A tryptophan sits midway along our binding site, with a pair of binder prolines resting against it. It belongs to the target, a fimbrial protein from Enterobacteriaceae, and beside it our 65-residue minibinder lays a strand between two target strands.

Here is the target: MKRISLILLWGFCSMALSNVSFHGYLVQPPNCTISNAQTIEITFQDVLIDDINGSNYEQTVPYSITCDTAVRDPLMEMTLSWSGTPSDFDNAAVSSNITGLGIQLKQAGQSFTINTPLVVNETDLPVLTAVPVKKSGVVLPEADFEAWATLQVDYQ

And here is the starting binder: QPPPPLNPNQAALRLRGYSLYDEEKYEERARRGGAAAREKLRRLLERRRLRLAGVDPEEEEEEEQ

This is the structural model for those sequences.
């Protein structure tokens, strides 16, 4: 009788249910397109270097998002993010071809940090704006400036 | 340099402009640099004005006295 009680105690350790069930409904997110996959052109007029302050010369980014009619998973969120070569002085600005001159994006007037997804409402998208910014203590040349960035929409 | 071809859920932003100084700032710099510097700067400013007005810069050289 003493050996049967010890066997029963060791039997309880084997009841660990290690069944991690991988429940996957393979739900594909809606296919979304930004501005019909076309390049969005933003042109600043002539920019006075001494007037660059992160507010002057601000331009609207004219983007649109079109999604198909696929069923929405209510647990998924639409996110908007942007990327490019980051400036060394502003984490919300991409570098231009001019050292010390960058272009910042704003969302609804607030700084929009590079590579940082913003949760958005697909029926009420935020206004995006772009503005020149400059590094403190750099003498900028007179030149044409150009910067490139990528705007991205995801469901996740 | 333009980004490579993108997925449809992406768009390229091309952000362009022209950076310049106020003319008064150029005049101050030219005063400090002497007569040769003032003439060179005056020519650069005139080319800038013609470019902004849509005139070919090469026409400016033909009118030089």
């Amino acid at each position: 009788m003493k050996r049967i009680s010890l066997i029963l105690l060791w039997g309880f350790c084997s009841m660990a249910l290690s069944n991690v069930s991988f429940h996957g409904y393979l739900v594909q997110p809606p296919n979304c397109t930004i501005s019909n996959a076309q390049t969005i052109e933003i042109t600043f007029q002539d920019v006075l270097i001494d007037d660059i302050n992160g507010s002057n010369y601000e331009q609207t980014v004219p983007y649109s998002i079109t999604c198909d009619t696929a069923v929405r998973d209510p647990l998924m969120e639409m996110t908007l993010s942007w990327s490019g070569t980051p400036s060394d002085f502003d984490n919300a600005a991409v570098s231009s071809n001019i050292t010390g001159l960058g272009i910042q994006l704003k969302q609804a007037g607030q700084s929009f940090t590079i590579n940082t997804p913003l949760v958005v409402n697909e029926t009420d998208l935020p206004v995006l704006t772009a503005v020149p910014v400059k590094k403190s203590g750099v003498v900028l040349p007179e030149a044409d400036f150009e910067a490139w960035a990528t705007l991205q929409v995801d469901y996740q | 340099q333009p980004p490579p071809p993108l997925n449809p859920n992406q768009a390229a932003l091309r952000l362009r402009g022209y950076s310049l100084y106020d003319e008064e700032k150029y005049e101050e710099r030219a005063r400090r640099g002497g007569a040769a510097a003032r003439e060179k700067l005056r020519r650069l400013l005139e080319r800038r004005r013609l470019r902004l007005a849509g005139v070919d810069p090469e026409e400016e050289e033909e009118e030089e006295q």

Every structure and binding effect we discuss comes from computation, with nothing measured. Each step makes one or two swaps in the running best, initially this starting binder.

## Step 1: Positions 16 and 20

Against the running best, the Arg16→Ile, Leu20→Tyr variant roughly ties on predicted affinity. Position 16 gives up its salt bridge to target Glu41, but binder Arg14 picks one up, perhaps compensating. Tyr20 touches the same target residues as leucine did. We keep neither swap.

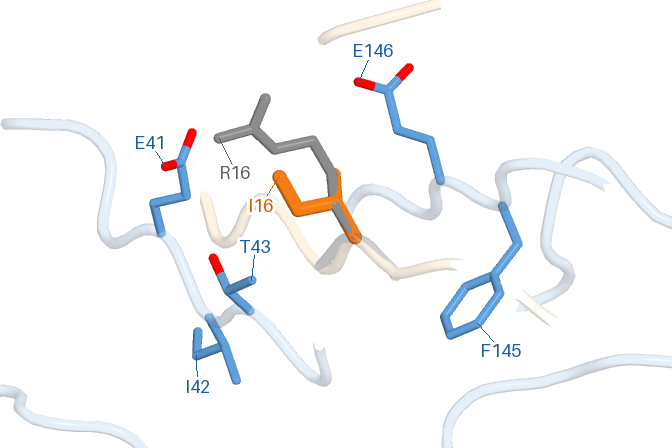
Arg16→Ile near target Glu41, Thr43 and Glu146, with the old side chain gray, the new one orange and target residues blue. Only one of the repeated predictions is pictured each time, with dashes for its possible hydrogen bonds; the text counts only contacts that most of the models share.

## Step 2: Positions 11 and 25

The Ala11→Leu, Lys25→Arg variant is expected to bind on par with the running best. Leucine adds packing against target Ser35 and Leu151, while binder Leu13 slips off target Ile40 and Ile42. Arginine trades a salt bridge with target Asp50 for one with Asp51. Neither swap stays.

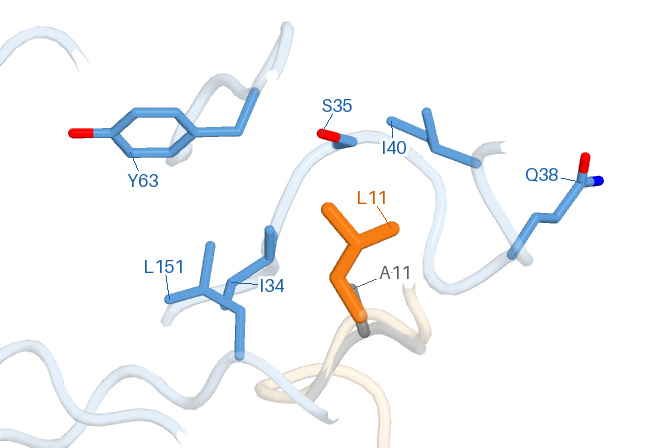
Ala11→Leu beside target Ile34, Ser35, Ile40 and Leu151.

## Step 3: Position 60

With Glu60→Ala, predicted binding holds about steady. Neither side chain makes a lasting target contact from the binder's third helix, which may be why. The running best stands.

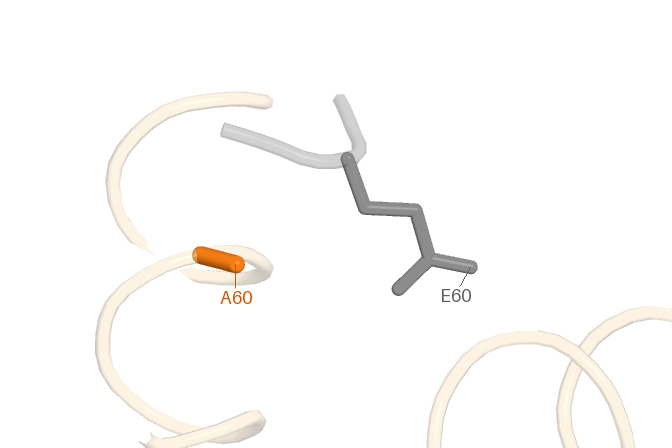
Glu60→Ala, with the old binder overlaid on the new pose and no target residue close enough to draw.

## Step 4: Positions 18 and 20

Modelling Tyr18→Gln with Leu20→His suggests essentially unchanged binding. At the strand's end, glutamine replaces packing against target Ala143 and Asp144 with a hydrogen bond to Asp144. Histidine packs less widely than leucine. Both keep their backbone hydrogen bonds, which may matter more in this arrangement. We adopt neither.

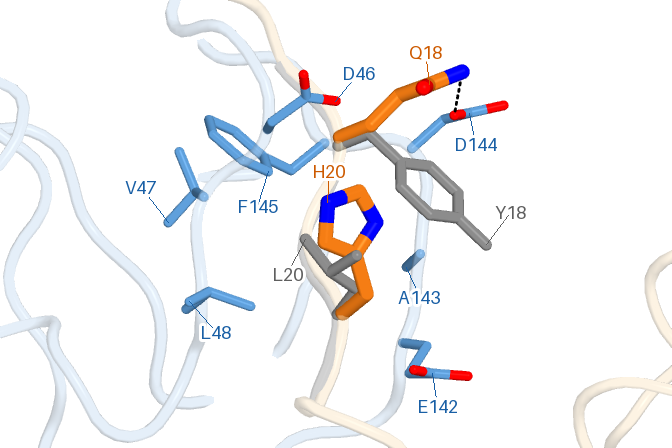
Tyr18→Gln and Leu20→His among target Asp46, Val47, Ala143 and Asp144.

## Step 5: Position 18

Now note Tyr18→Phe: it improves predicted affinity, and we carry it forward. Only a hydroxyl is removed, yet the backbone pairing, or register, shifts. Position 18 leaves target Val47 to bond with Phe44 and Asp46, and its ring settles against Thr43.

The binder's next residues follow. Ser19 now bonds to target Val47 and Asp144, and Leu20 enters a hydrophobic pocket formed by target Val47, Ile49, Ile98, Leu101 and Phe145. Burying that leucine plausibly explains the gain.

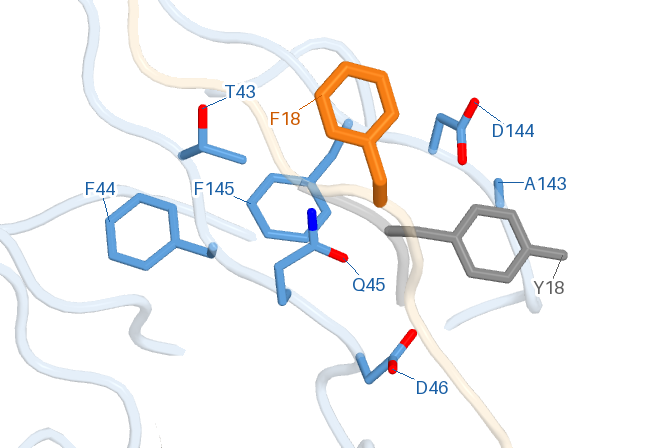
Tyr18→Phe near target Thr43, Phe44, Asp46 and Asp144.

## Step 6: Position 19

Of the two, the running best and the Ser19→Ala variant, the better predicted binder is the running best. Alanine loses serine's hydrogen bond to target Asp144 and tucks against Ile49 and Phe145, while binder Phe18 returns to target Val47. The serine hydroxyl may help hold the new register.

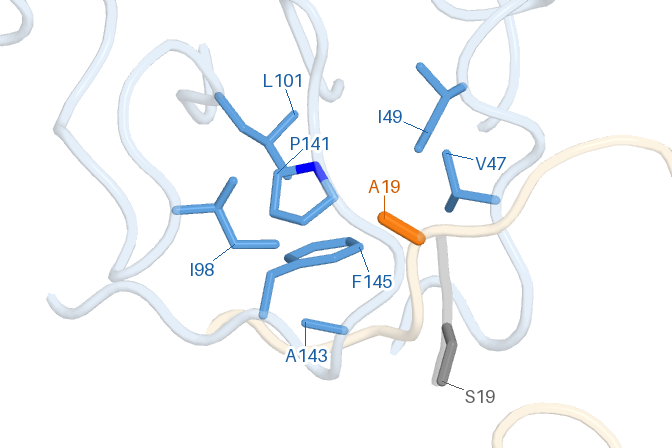
Ser19→Ala beside target Ile49, Ala143 and Phe145.

## Step 7: Positions 21 and 44

Against the running best, the Tyr21→Leu, Leu44→Gly variant loses heavily on predicted affinity. In the binder's loop, Leu21 retains the backbone bonds to target Val47 and Ile49. In its second helix, Gly44 gives up packing against target Asp46 and Leu48, and glycine also tends to destabilize helices. That makes it a suspect, though we cannot separate the swaps.

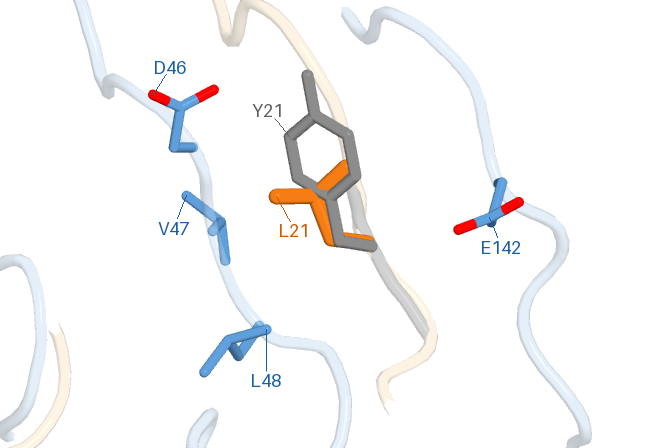
Tyr21→Leu near target Asp46, Val47 and Leu48.

## Step 8: Position 20

The Leu20→Tyr variant is expected to bind more weakly than the running best. Tyrosine lies outside the pocket, against target Asp46, Val47, Leu48 and Glu142, and the old register returns. This swap was part of a tie in step 1, presumably because leucine then had no pocket to lose.

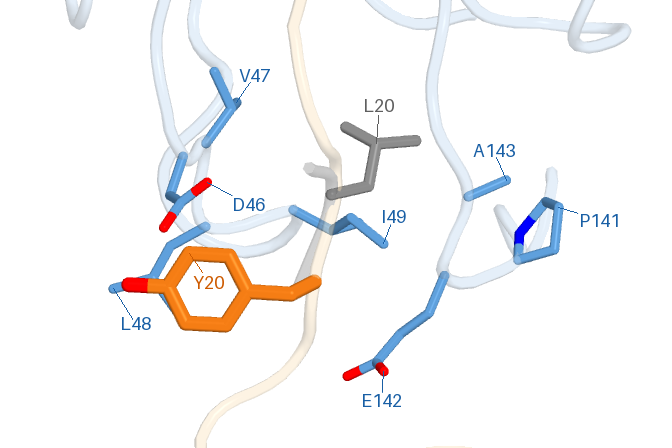
Leu20→Tyr among target Asp46, Val47, Leu48 and Glu142.

## Step 9: Positions 18 and 48

With Phe18→His and Arg48→Tyr, predicted binding weakens. Histidine hydrogen-bonds to target Asp144 and pairs with Val47, much as glutamine did in the old register. On the binder's second helix, tyrosine forfeits arginine's salt bridge to target Asp51. Either change could be responsible.

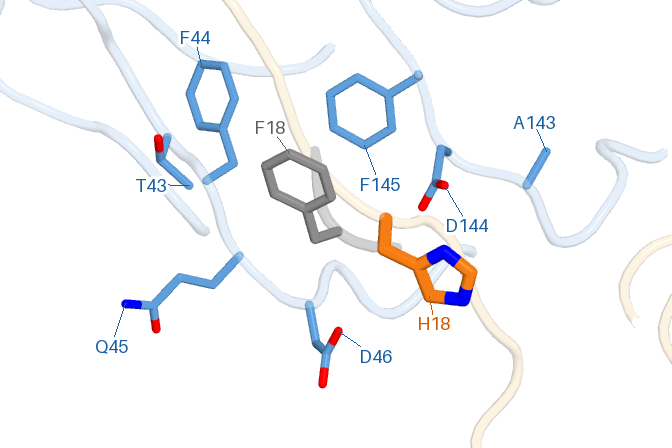
Phe18→His near target Thr43, Gln45, Ala143 and Asp144.

## Step 10: Positions 19 and 44

Modelling Ser19→Arg with Leu44→Ile suggests poorer binding. Arginine turns the hydrogen bond to target Asp144 into a salt bridge, and isoleucine preserves the packing against target Asp46 and Leu48. These contacts don't explain the loss.

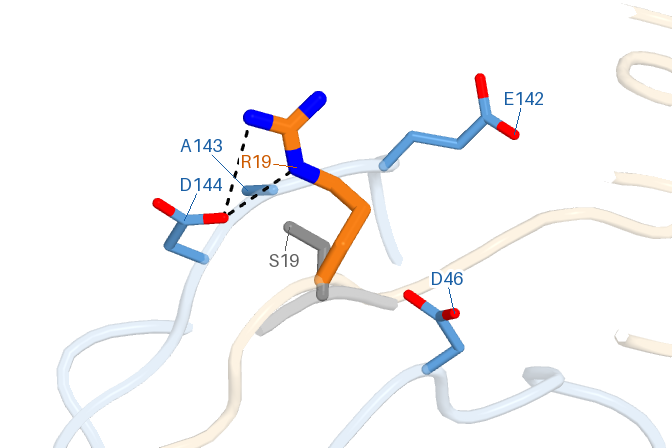
Ser19→Arg beside target Ala143 and Asp144.

## Step 11: Positions 12 and 13

Next, note Ala12→Tyr with Leu13→Met: the pair weakens predicted affinity. Tyrosine stays against our opening tryptophan, target Trp148, but loses Thr39, and binder Pro3 comes off the tryptophan. Methionine reaches further, to target Ile42, Trp82 and Leu105. The added bulk may crowd this part of the strand, though neither swap is tested alone.

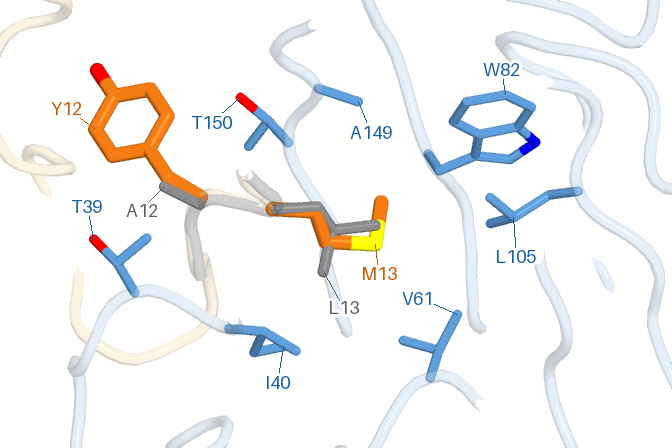
Ala12→Tyr and Leu13→Met among target Thr39, Ile40, Trp82 and Leu105.

## Step 12: Position 16

Between the running best and the Arg16→Gly variant, the prediction favors the running best. Glycine loses the salt bridge to target Glu41, the packing against Glu146 and the backbone bond to Phe44. Isoleucine kept those last two in the step 1 tie, so a side chain that supports the strand may matter more than charge.

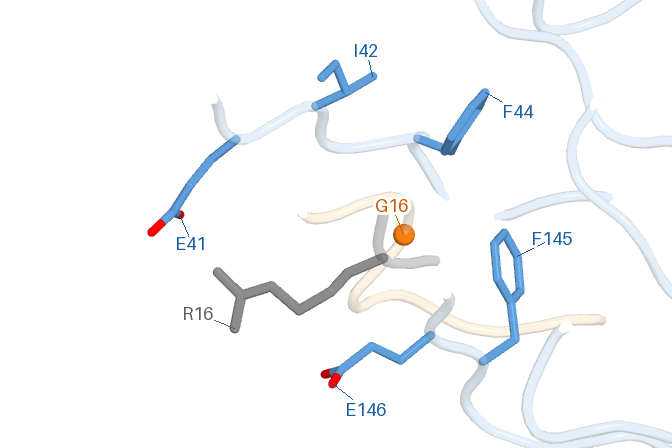
Arg16→Gly near target Glu41, Phe44 and Glu146.

## Step 13: Positions 26 and 60

Against the running best, the Tyr26→Trp, Glu60→Ala variant wins on predicted affinity, and both swaps join Phe18. In the binder's first helix, tyrosine only grazed target Glu142, whereas tryptophan hydrogen-bonds to it. Binder Arg43 also gains a salt bridge to target Asp46. The alanine has no lasting target contact and made little difference in step 3, so tryptophan is the likelier contributor.

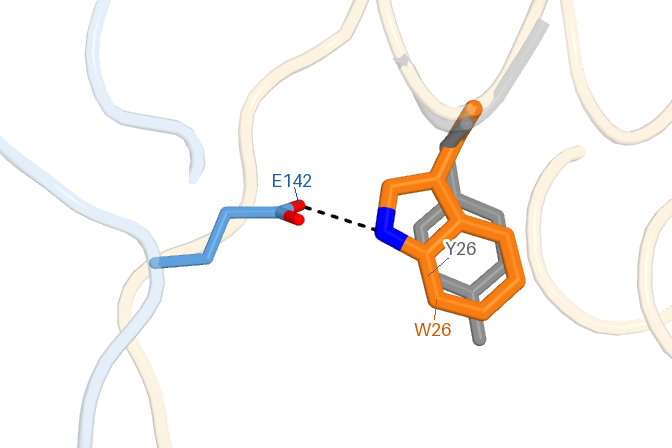
Tyr26→Trp beside target Glu142.

## Step 14: Positions 10 and 48

The Gln10→Phe, Arg48→Ile variant is expected to bind far more weakly than the running best. At the strand's start, phenylalanine still touches target Thr150 and Gln152 but loses the hydrogen bond to Gln152. Isoleucine exchanges the salt bridge to target Asp51 for packing against Asp46, Leu48 and Tyr57. The new packing apparently cannot replace the lost polar bonds.

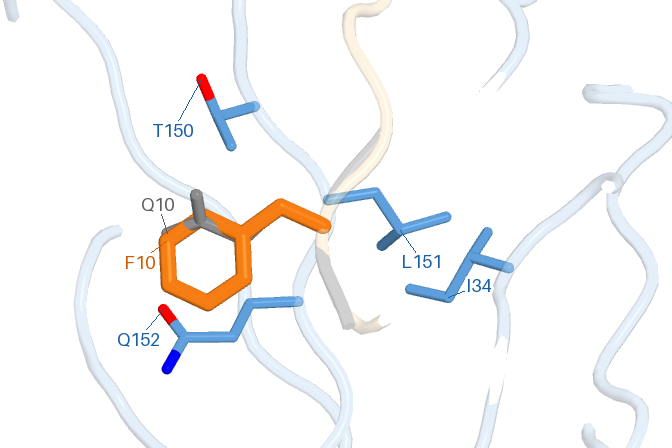
Gln10→Phe near target Thr150 and Gln152.

## Step 15: Position 17

With Gly17→Leu, predicted binding weakens sharply. Glycine offered just a backbone bond to target Phe145. Leucine keeps it and presses against Phe44, Val47, Pro132 and Phe145, but binder Leu15 loses its packing against target Phe44 and Ala147. There is probably too little room here, so the extra contacts disturb the strand.

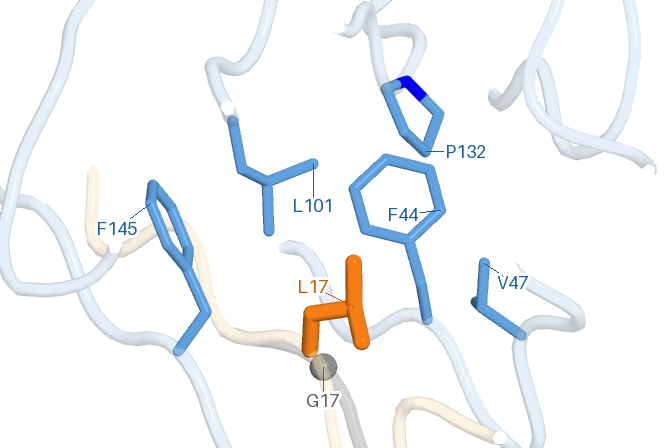
Gly17→Leu among target Phe44, Val47, Pro132 and Phe145.

## Step 16: Position 12

Modelling Ala12→Ser suggests about the same binding. Like alanine, serine rests against target Thr39 and Trp148 and pairs with the backbone of Ile40. Either small residue seems to fit, and we keep alanine.

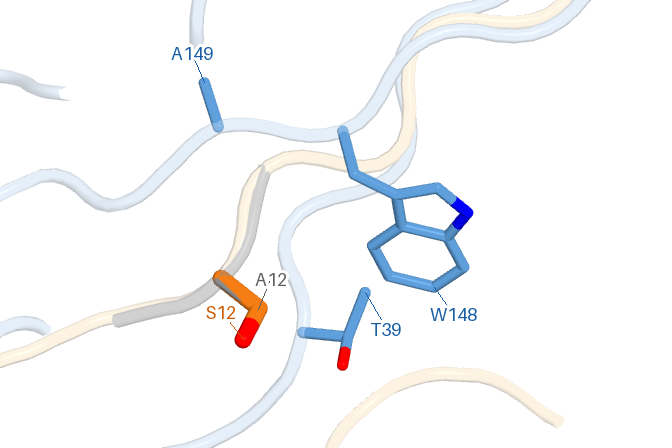
Ala12→Ser beside target Thr39 and Trp148.

## Step 17: Positions 17 and 47

Now consider Gly17→Trp with Arg47→Tyr: the pair greatly weakens predicted affinity. Tryptophan wedges among target Phe44, Val47, Ile103, Pro132 and Phe145, and binder Phe18 loses its backbone bond to target Asp46. Binder positions 47 and 43 both lose their salt bridges to that aspartate. Crowding would fit step 15, but the lost charge may contribute too.

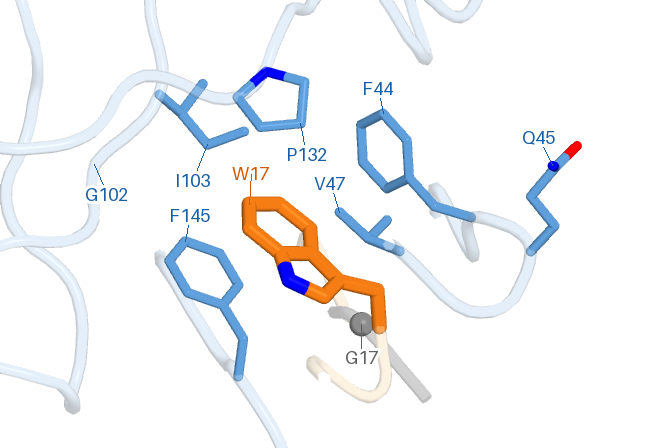
Gly17→Trp among target Phe44, Ile103, Pro132 and Phe145.

## Step 18: Position 20

Of the running best and the Leu20→Asp variant, the better predicted binder is the running best, by a wide margin. Aspartate abandons the hydrophobic pocket, the old register returns, and its negative charge lands near target Asp46 and Glu142. Repulsion likely adds to the cost of lost burial.

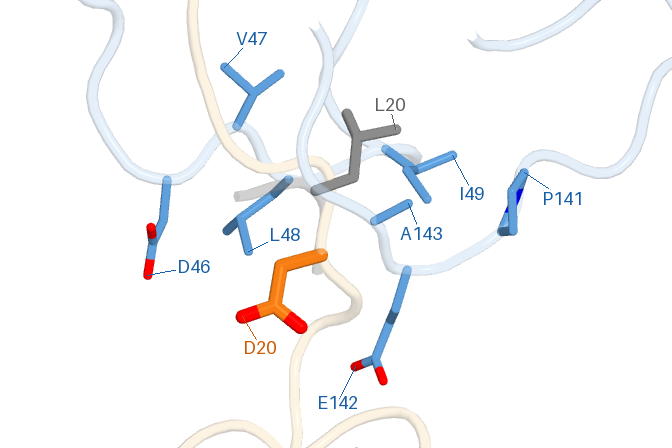
Leu20→Asp near target Asp46, Ile49 and Glu142.

## What this target wants

The overall best comes from step 13. It carries Tyr18→Phe, Tyr26→Trp and Glu60→Ala, and is predicted to bind far better than the start.

Here is its sequence: QPPPPLNPNQAALRLRGFSLYDEEKWEERARRGGAAAREKLRRLLERRRLRLAGVDPEEAEEEEQ

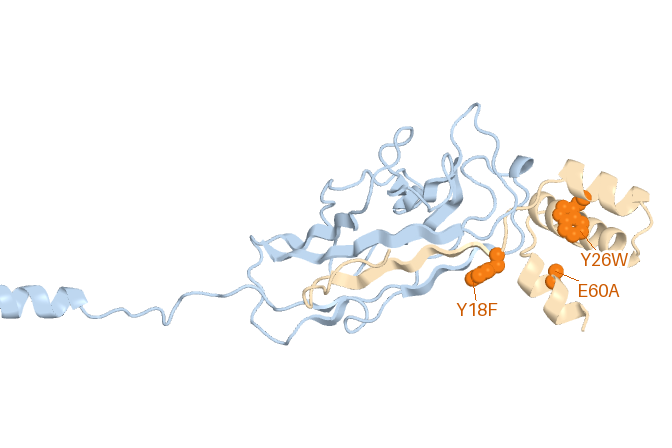
The final complex, with the target pale blue, the binder pale orange and the side chains that differ from the start as orange spheres.

The predictions favor a binder strand, positions 10 to 18, that pairs with target backbone on both sides. Along the binder, they favor a hydrogen-bonding glutamine at 10, hydrophobic residues at 11, 13 and 15, something small at 12, a strand-supporting side chain at 16 and glycine at 17. Phenylalanine at 18 and serine at 19 go with the register that buries Leu20.

Beyond the strand, they favor binder Trp26 bonding to target Glu142, binder Leu44 against target Leu48, and positive side chains at binder positions 40, 43, 47, 48 and 51 facing target Asp46 and Asp51. Those preferences, like the one at 10, rest on contacts and paired swaps, so hold them more loosely.

What the predictions most clearly warn against in the binder is bulk at 17, glycine at 16, alanine at 19, and trading the buried leucine at 20 for tyrosine or, worse, aspartate.